A phenylalanine on a helix of the target, a DUF768 domain-containing protein from Bradyrhizobium, lies against several side chains of a nanobody binder. Charged and polar residues flank this aromatic patch. All structures and binding outcomes described here are computed, and none has been measured.

Target sequence: MSTKVREFIDFWIENSIHAFDRIGAGGASQDVAELARRCIQMARDQGISERAINAEIGNLAEYIARELAAANKAETTRRQHEKGGRSEG

Starting nanobody, numbered sequentially along the chain: EVQLVESGGGLVQPGGSLTLSCAASGFTVKDYFMAWYRQAPGKKRELVAAISRRGTKLYMDSVKGRFTISRDNAKNSVYLQMNSLRAEDTAVYYCARFSDTFDVPLSWGQGTLVTVSS

Predicted starting complex, target first:
């Protein structure tokens, strides 16, 4: 029943949630409350209500916060594996 | 200079097919997520399909199964394959480039007109 909602959320997260130093040219805010508001507005434009989002994934801001933390943790782990590599002089 | 140039629009019969192309210059399409929007007369511009940097695709419900978004990184281009066209698909189609957040595009092309008419 919720495949449309899940597909939208997965796509939005993939393309909007970034580790702290992987933000593109715009330097977009990674403030959780702002991201939640922008996600809700984009979803509404696709005919997806906030209630449908909450039914599928729970509290959106909490979900975004977890995804942001996971992205940051993954990036930190990646850098630690590569930190013993080269020092560029 | 960033440019997005759409092409491939035209007049087509219901049930027909068209391929829209978006040639990009001034940036590399694989580094951005890209989308097609359309705007019918008297209506707001609406998302049709999007493709992430990793190739994940998203479609509006009314075009699922009929339209396919794709990207050719070697040609620095994005495509929209449109099959089983309907009169409701009549619109100006725009290619869009996004940066960090999937909500407001950084840039748009000038659009290409698709008219589906019997």
């Amino acid at each position: 029943m919720s495949t449309k909602v899940r597909e939208f959320i997965d796509f939005w997260i993939e393309n909007s949630i970034h580790a702290f130093d992987r933000i593109g040219a715009g330097g977009a805010s990674q403030d959780v409350a702002e991201l939640a508001r922008r996600c809700i507005q984009m979803a509404r434009d696709q005919g997806i209500s906030e209630r449908a989002i909450n039914a599928e994934i729970g509290n959106l801001a909490e979900y975004i916060a977890r995804e942001l933390a996971a992205a940051n943790k993954a990036e930190t782990t990646r850098r630690q594996h590569e930190k013993g590599g080269r020092s560029e002089g | 200079e960033v440019q997005l140039v759409e092409s491939g629009g035209g007049l087509v019969q219901p049930g027909g097919s068209l391929t829209l192309s978006c040639a990009a210059s001034g940036f590399t399409v694989k580094d951005y997520f890209m989308a097609w929007y359309r705007q019918a007369p008297g209506k707001k511009r609406e998302l049709v399909a999007a493709i992430s940097r990793r190739g994940t695709k998203l479609y509006m419900d009314s075009v699922k199964g009929r339209f396919t978004i794709s990207r050719d990184n070697a040609k620095n281009s994005v495509y929209l394959q449109m099959n089983s066209l309907r009169a409701e698909d009549t619109a100006v189609y725009y290619c869009a480039r996004f940066s960090d957040t999937f909500d407001v595009p950084l840039s748009w092309g000038q659009g290409t007109l698709v008219t589906v008419s019997s």

Each candidate is made from, and compared with, the best design so far, called the template.

## Candidate 1

With S52→I + D100→V, the binder is predicted to fall far short of the template. In the template, S52 in CDR2 rests against target F11 and hydrogen-bonds to target E14, while D100 in CDR3 hydrogen-bonds to the target loop at H18 and A28. Neither replacement has a side chain that can hydrogen-bond, but the candidate cannot be placed reliably on the target, and the two effects cannot be separated.

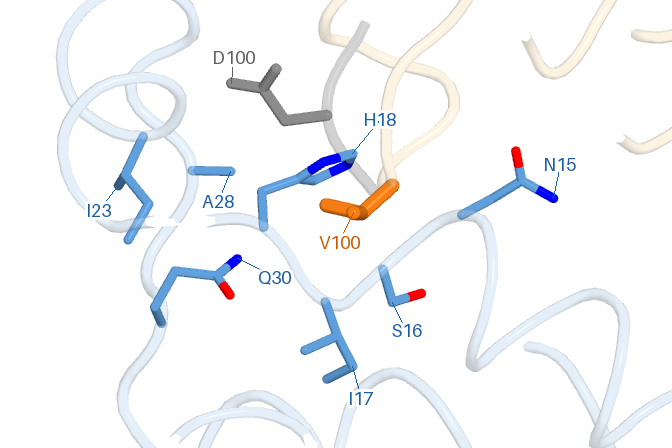
D100→V near target H18 and A28, with the old side chain gray, the new one orange and target residues blue. Only one of the repeated predictions is pictured each time, with dashes for its possible hydrogen bonds; the text counts only contacts that most of the models share.

## Candidate 2

Following S52→F, predicted affinity decreases sharply. Again no reliable complex emerges. A phenyl ring cannot keep serine's hydrogen bond to target E14 and is probably too bulky for the space beside target F11.

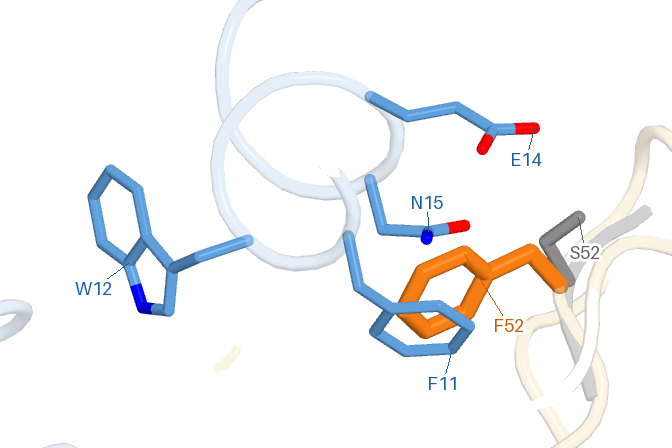
S52→F laid onto the template's pose, beside target F11 and E14.

## Candidate 3

For D100→S + F102→H, the model expects binding to fall steeply. The template's F102, in CDR3, nestles among target F8, F11, W12 and M42. A more polar histidine plausibly suits that hydrophobic pocket poorly, although the binding geometry is uncertain and D100 changes too.

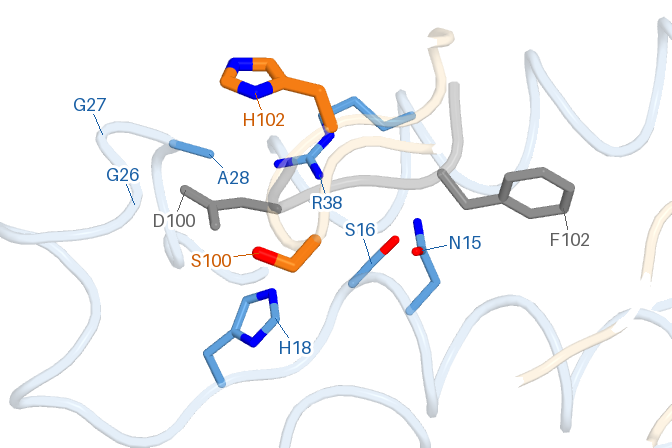
D100→S + F102→H near target S16, H18 and A28.

## Candidate 4

As long as F33→T + S99→R is included, the binder is expected to outbind the template. In CDR1, F33 only leans on target N15, whereas T33 hydrogen-bonds to it and also touches target F11. In CDR3, S99 grazes target A25, and R99 finds no stable partner here. The new hydrogen bond is an attractive explanation, but neither mutation is tested alone. Both are carried forward.

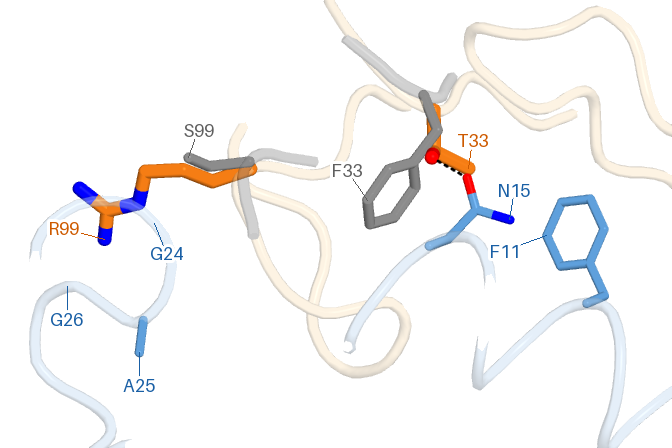
F33→T + S99→R near target F11, N15 and A25.

## Candidate 5

Modelled affinity increases following L58→Y. Leucine at this CDR2 position lies against target E7, F8 and F11. Tyrosine keeps those contacts and adds a hydrogen bond to target K4, suggesting that a ring with a polar tip suits both the patch and its charged rim. Binder D61 also picks up a salt bridge to that lysine. Y58 joins the template.

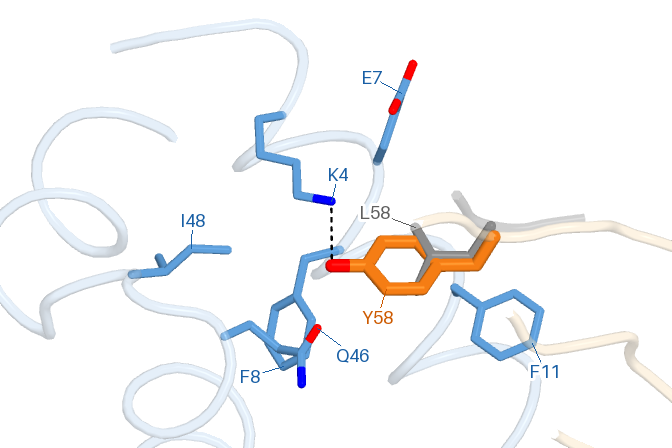
L58→Y beside target K4, E7, F8 and F11.

## Candidate 6

For R54→G, the model expects binding to hold. Glycine removes this CDR2 residue's salt bridge to target E14, and the bridge from binder D61 to target K4 also disappears. These ion pairs may contribute little, as is common where water competes for the charges. The template keeps R54.

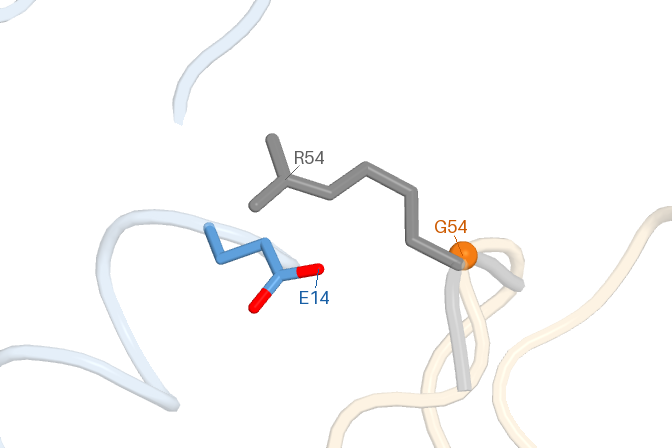
R54→G beside target E14.

## Candidate 7

With L106→A, the binder is predicted to outperform the template. Neither leucine nor alanine at this CDR3 position makes lasting contact with the target, so the contacts do not explain the gain. A106 is carried forward.

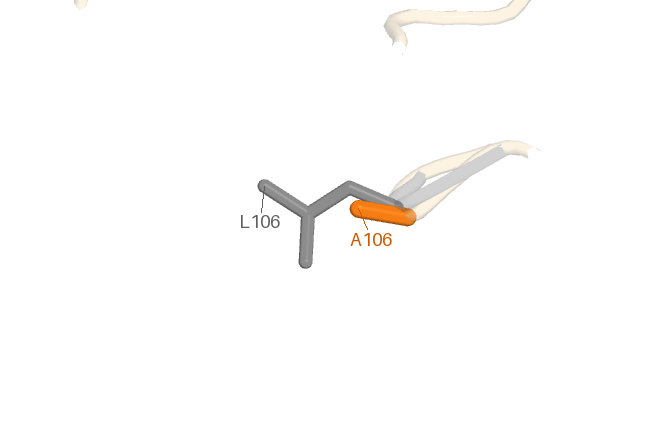
L106→A, with no target residue near enough to draw.

## Candidate 8

Following T101→P, computed affinity decreases greatly. T101 in CDR3 hydrogen-bonds to target R38; proline touches target S16 and R38 but loses that bond. Neighboring binder D100 also loses its backbone hydrogen bond to target H18 and its contact with target A28. Despite some new contacts elsewhere, the rigid ring may distort the loop.

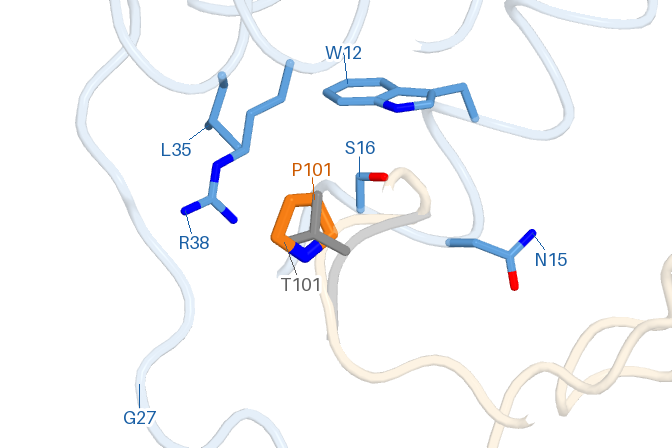
T101→P near target S16 and R38.

## Candidate 9

For K57→A + Y58→D, binding is expected to drop far below the template's. Binder position 57 only brushes target F11 in either form. D58 still touches F11, but gives up tyrosine's other contacts and brings a negative charge near target E7, while binder T56 loses its hold on target F11 and E14. Repulsion and lost packing are likely causes, though K57→A may contribute.

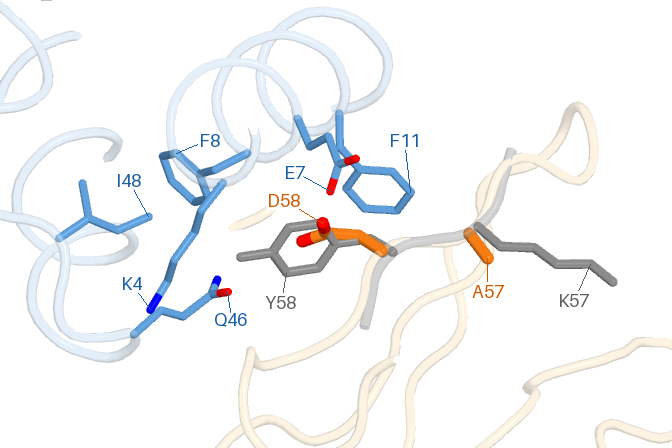
K57→A + Y58→D near target E7 and F11.

## Candidate 10

As long as it carries Y58→G, the binder is predicted to underperform the template by a wide margin. Glycine scarcely reaches target F11 and abandons target K4, E7 and F8. Removing the side chain thus appears costly even without introducing a repulsive charge.

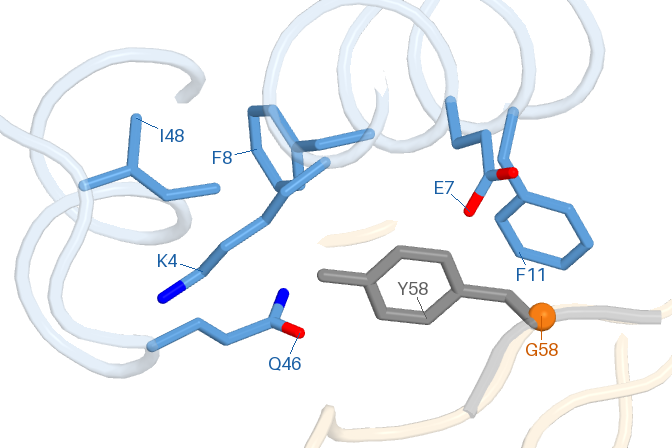
Y58→G beside target K4, E7, F8 and F11.

## Candidate 11

Predicted affinity decreases following Y58→L. This reversal preserves packing against target E7, F8 and F11 but loses the hydrogen bond and contact with target K4. The penalty is milder than glycine's, suggesting that both covering the patch and reaching the lysine matter.

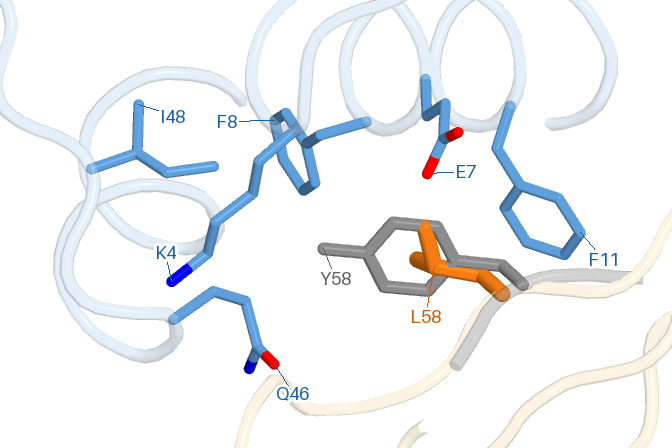
Y58→L beside target K4, E7, F8 and F11.

## Candidate 12

For T33→S, the model expects a large fall in binding. Serine retains the hydrogen bond to target N15 but no longer packs against target F11 or N15, and binder F102 loses a backbone hydrogen bond to target W12. A hydroxyl alone seems insufficient: threonine's methyl group probably supplies the close fit.

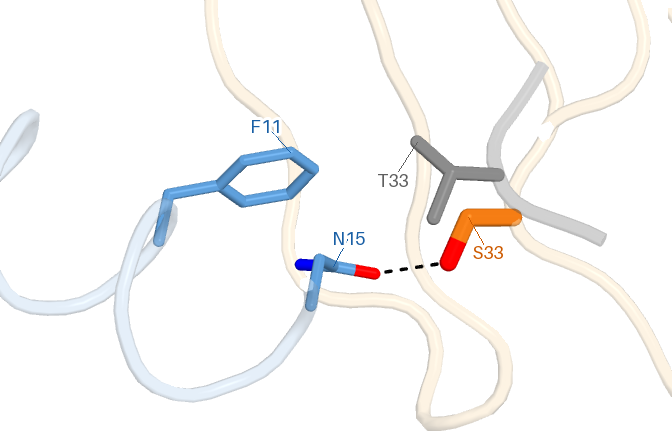
T33→S beside target F11 and N15.

## Candidate 13

With Y58→L + T101→D, the binder is expected to trail far behind the template. Leucine again loses target K4, while D101 leaves target R38 and rests against target S16. Because Y58→L alone costs less, the aspartate probably accounts for the additional loss.

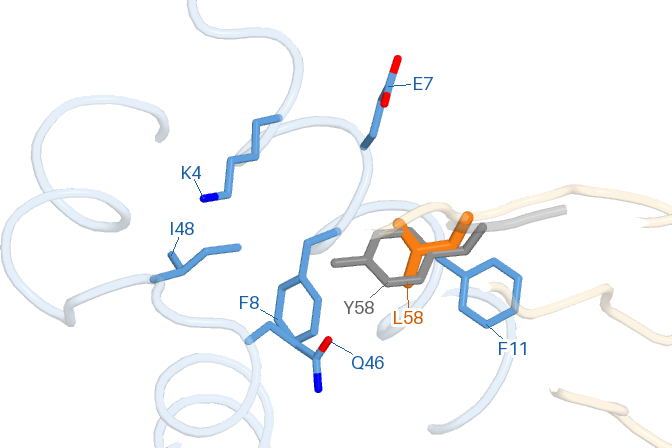
The Y58→L mutation of this pair, near target K4 and F11.

## Candidate 14

Modelled affinity is roughly maintained following T56→N. In CDR2, asparagine keeps threonine's hydrogen bond to target E14 and packs against that residue in place of target F11. Binder Y58 also gains contact with target Q46. The exchange appears even, and the template keeps T56.

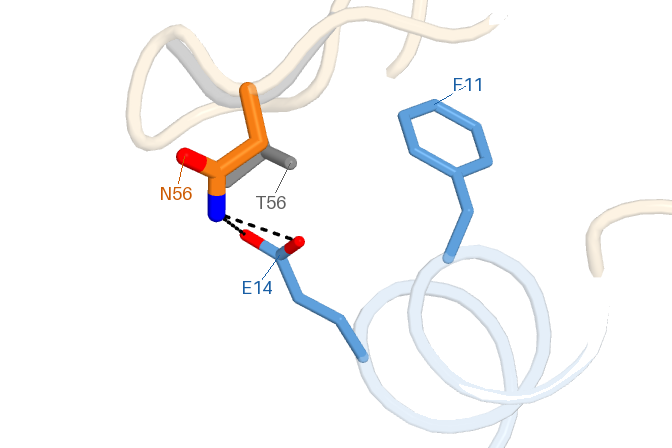
T56→N beside target F11 and E14.

## Candidate 15

For Y58→L + D103→E, the model expects binding to fall. L58 lacks the hydrogen bond to target K4, whereas E103 in CDR3 preserves aspartate's salt bridge to target R38. The outcome resembles that of Y58→L alone, so the longer acid may be tolerated.

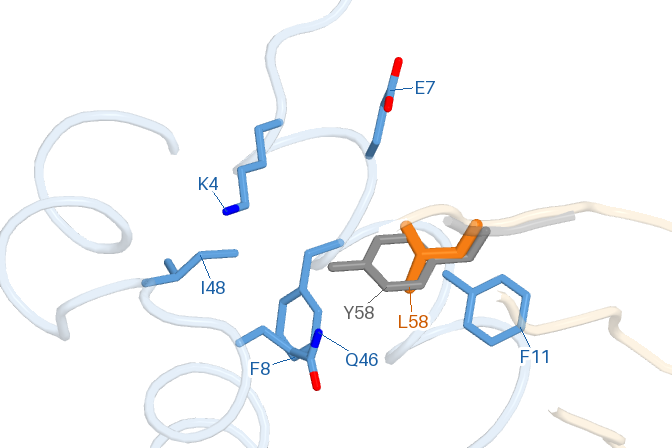
The Y58→L mutation of this pair, near target K4, E7 and F8.

## Candidate 16

Carrying Y58→L + D100→S, the binder is predicted to underperform the template. Leucine again forfeits target K4. Serine loses the salt bridge that D100 now makes with target R22, but hydrogen-bonds to the target loop at H18, G27 and A28. This may compensate, since the decline resembles that of Y58→L alone. It also points to F102→H as the likelier problem in candidate 3, although the template differs.

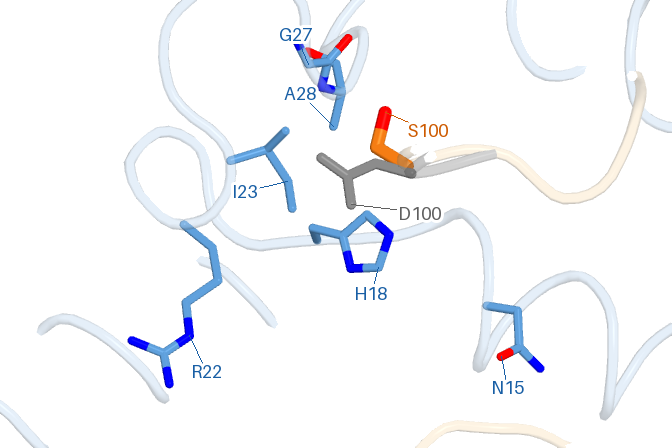
D100→S near target H18, R22, G27 and A28.

## Candidate 17

Following T101→D, predicted affinity decreases sharply. Aspartate might seem a natural partner for target R38, yet it loses threonine's contacts with that arginine and only skims target N15, S16, H18 and A25. Binder R99 and D100 also lose contact with target G26 and A28, respectively. As with proline, the likely cost is the missing hydrogen bond together with a disturbed loop.

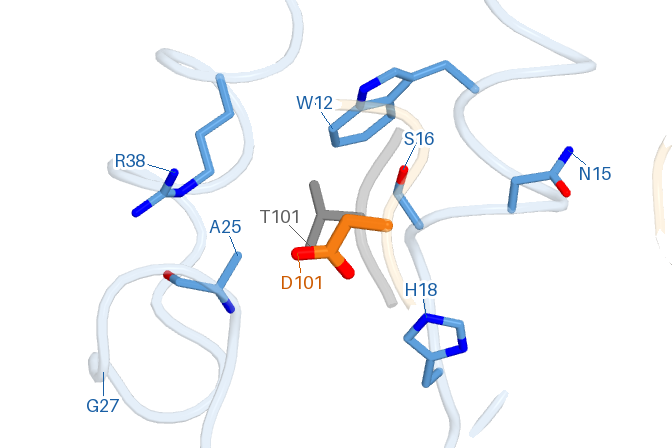
T101→D near target N15, S16, H18 and R38.

## What the target wants

The best design is candidate 7, which carries F33→T + L58→Y + S99→R + L106→A and is predicted to bind far better than the start, with a confidently modelled interface.

Final sequence: EVQLVESGGGLVQPGGSLTLSCAASGFTVKDYTMAWYRQAPGKKRELVAAISRRGTKYYMDSVKGRFTISRDNAKNSVYLQMNSLRAEDTAVYYCARFRDTFDVPASWGQGTLVTVSS

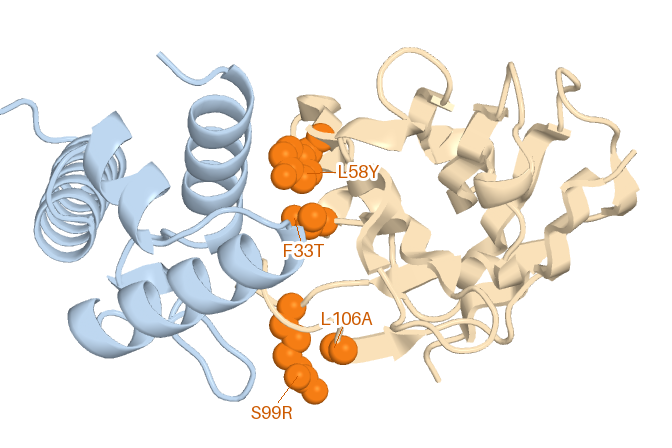
The whole final complex, with the target pale blue, the binder pale orange and side chains that differ from the start as orange spheres.

The predictions favor close packing around target F11 by side chains that also hydrogen-bond to its neighbors. On the binder, that means threonine at 33 for target N15, a small serine at 52 for target E14, and tyrosine at 58 for target K4. In CDR3, they favor threonine at 101 against target R38 and, less directly, phenylalanine at 102 in the hydrophobic pocket. Alanine is preferred to leucine at 106, for reasons the contacts leave open.

Binder positions 54 and 56 appear more forgiving, as may be 100 if it still hydrogen-bonds to the target loop and 103 if it remains acidic. The predictions argue against bulk at 52, trimming 33 to serine, a smaller or acidic side chain at 58, and proline or aspartate at 101.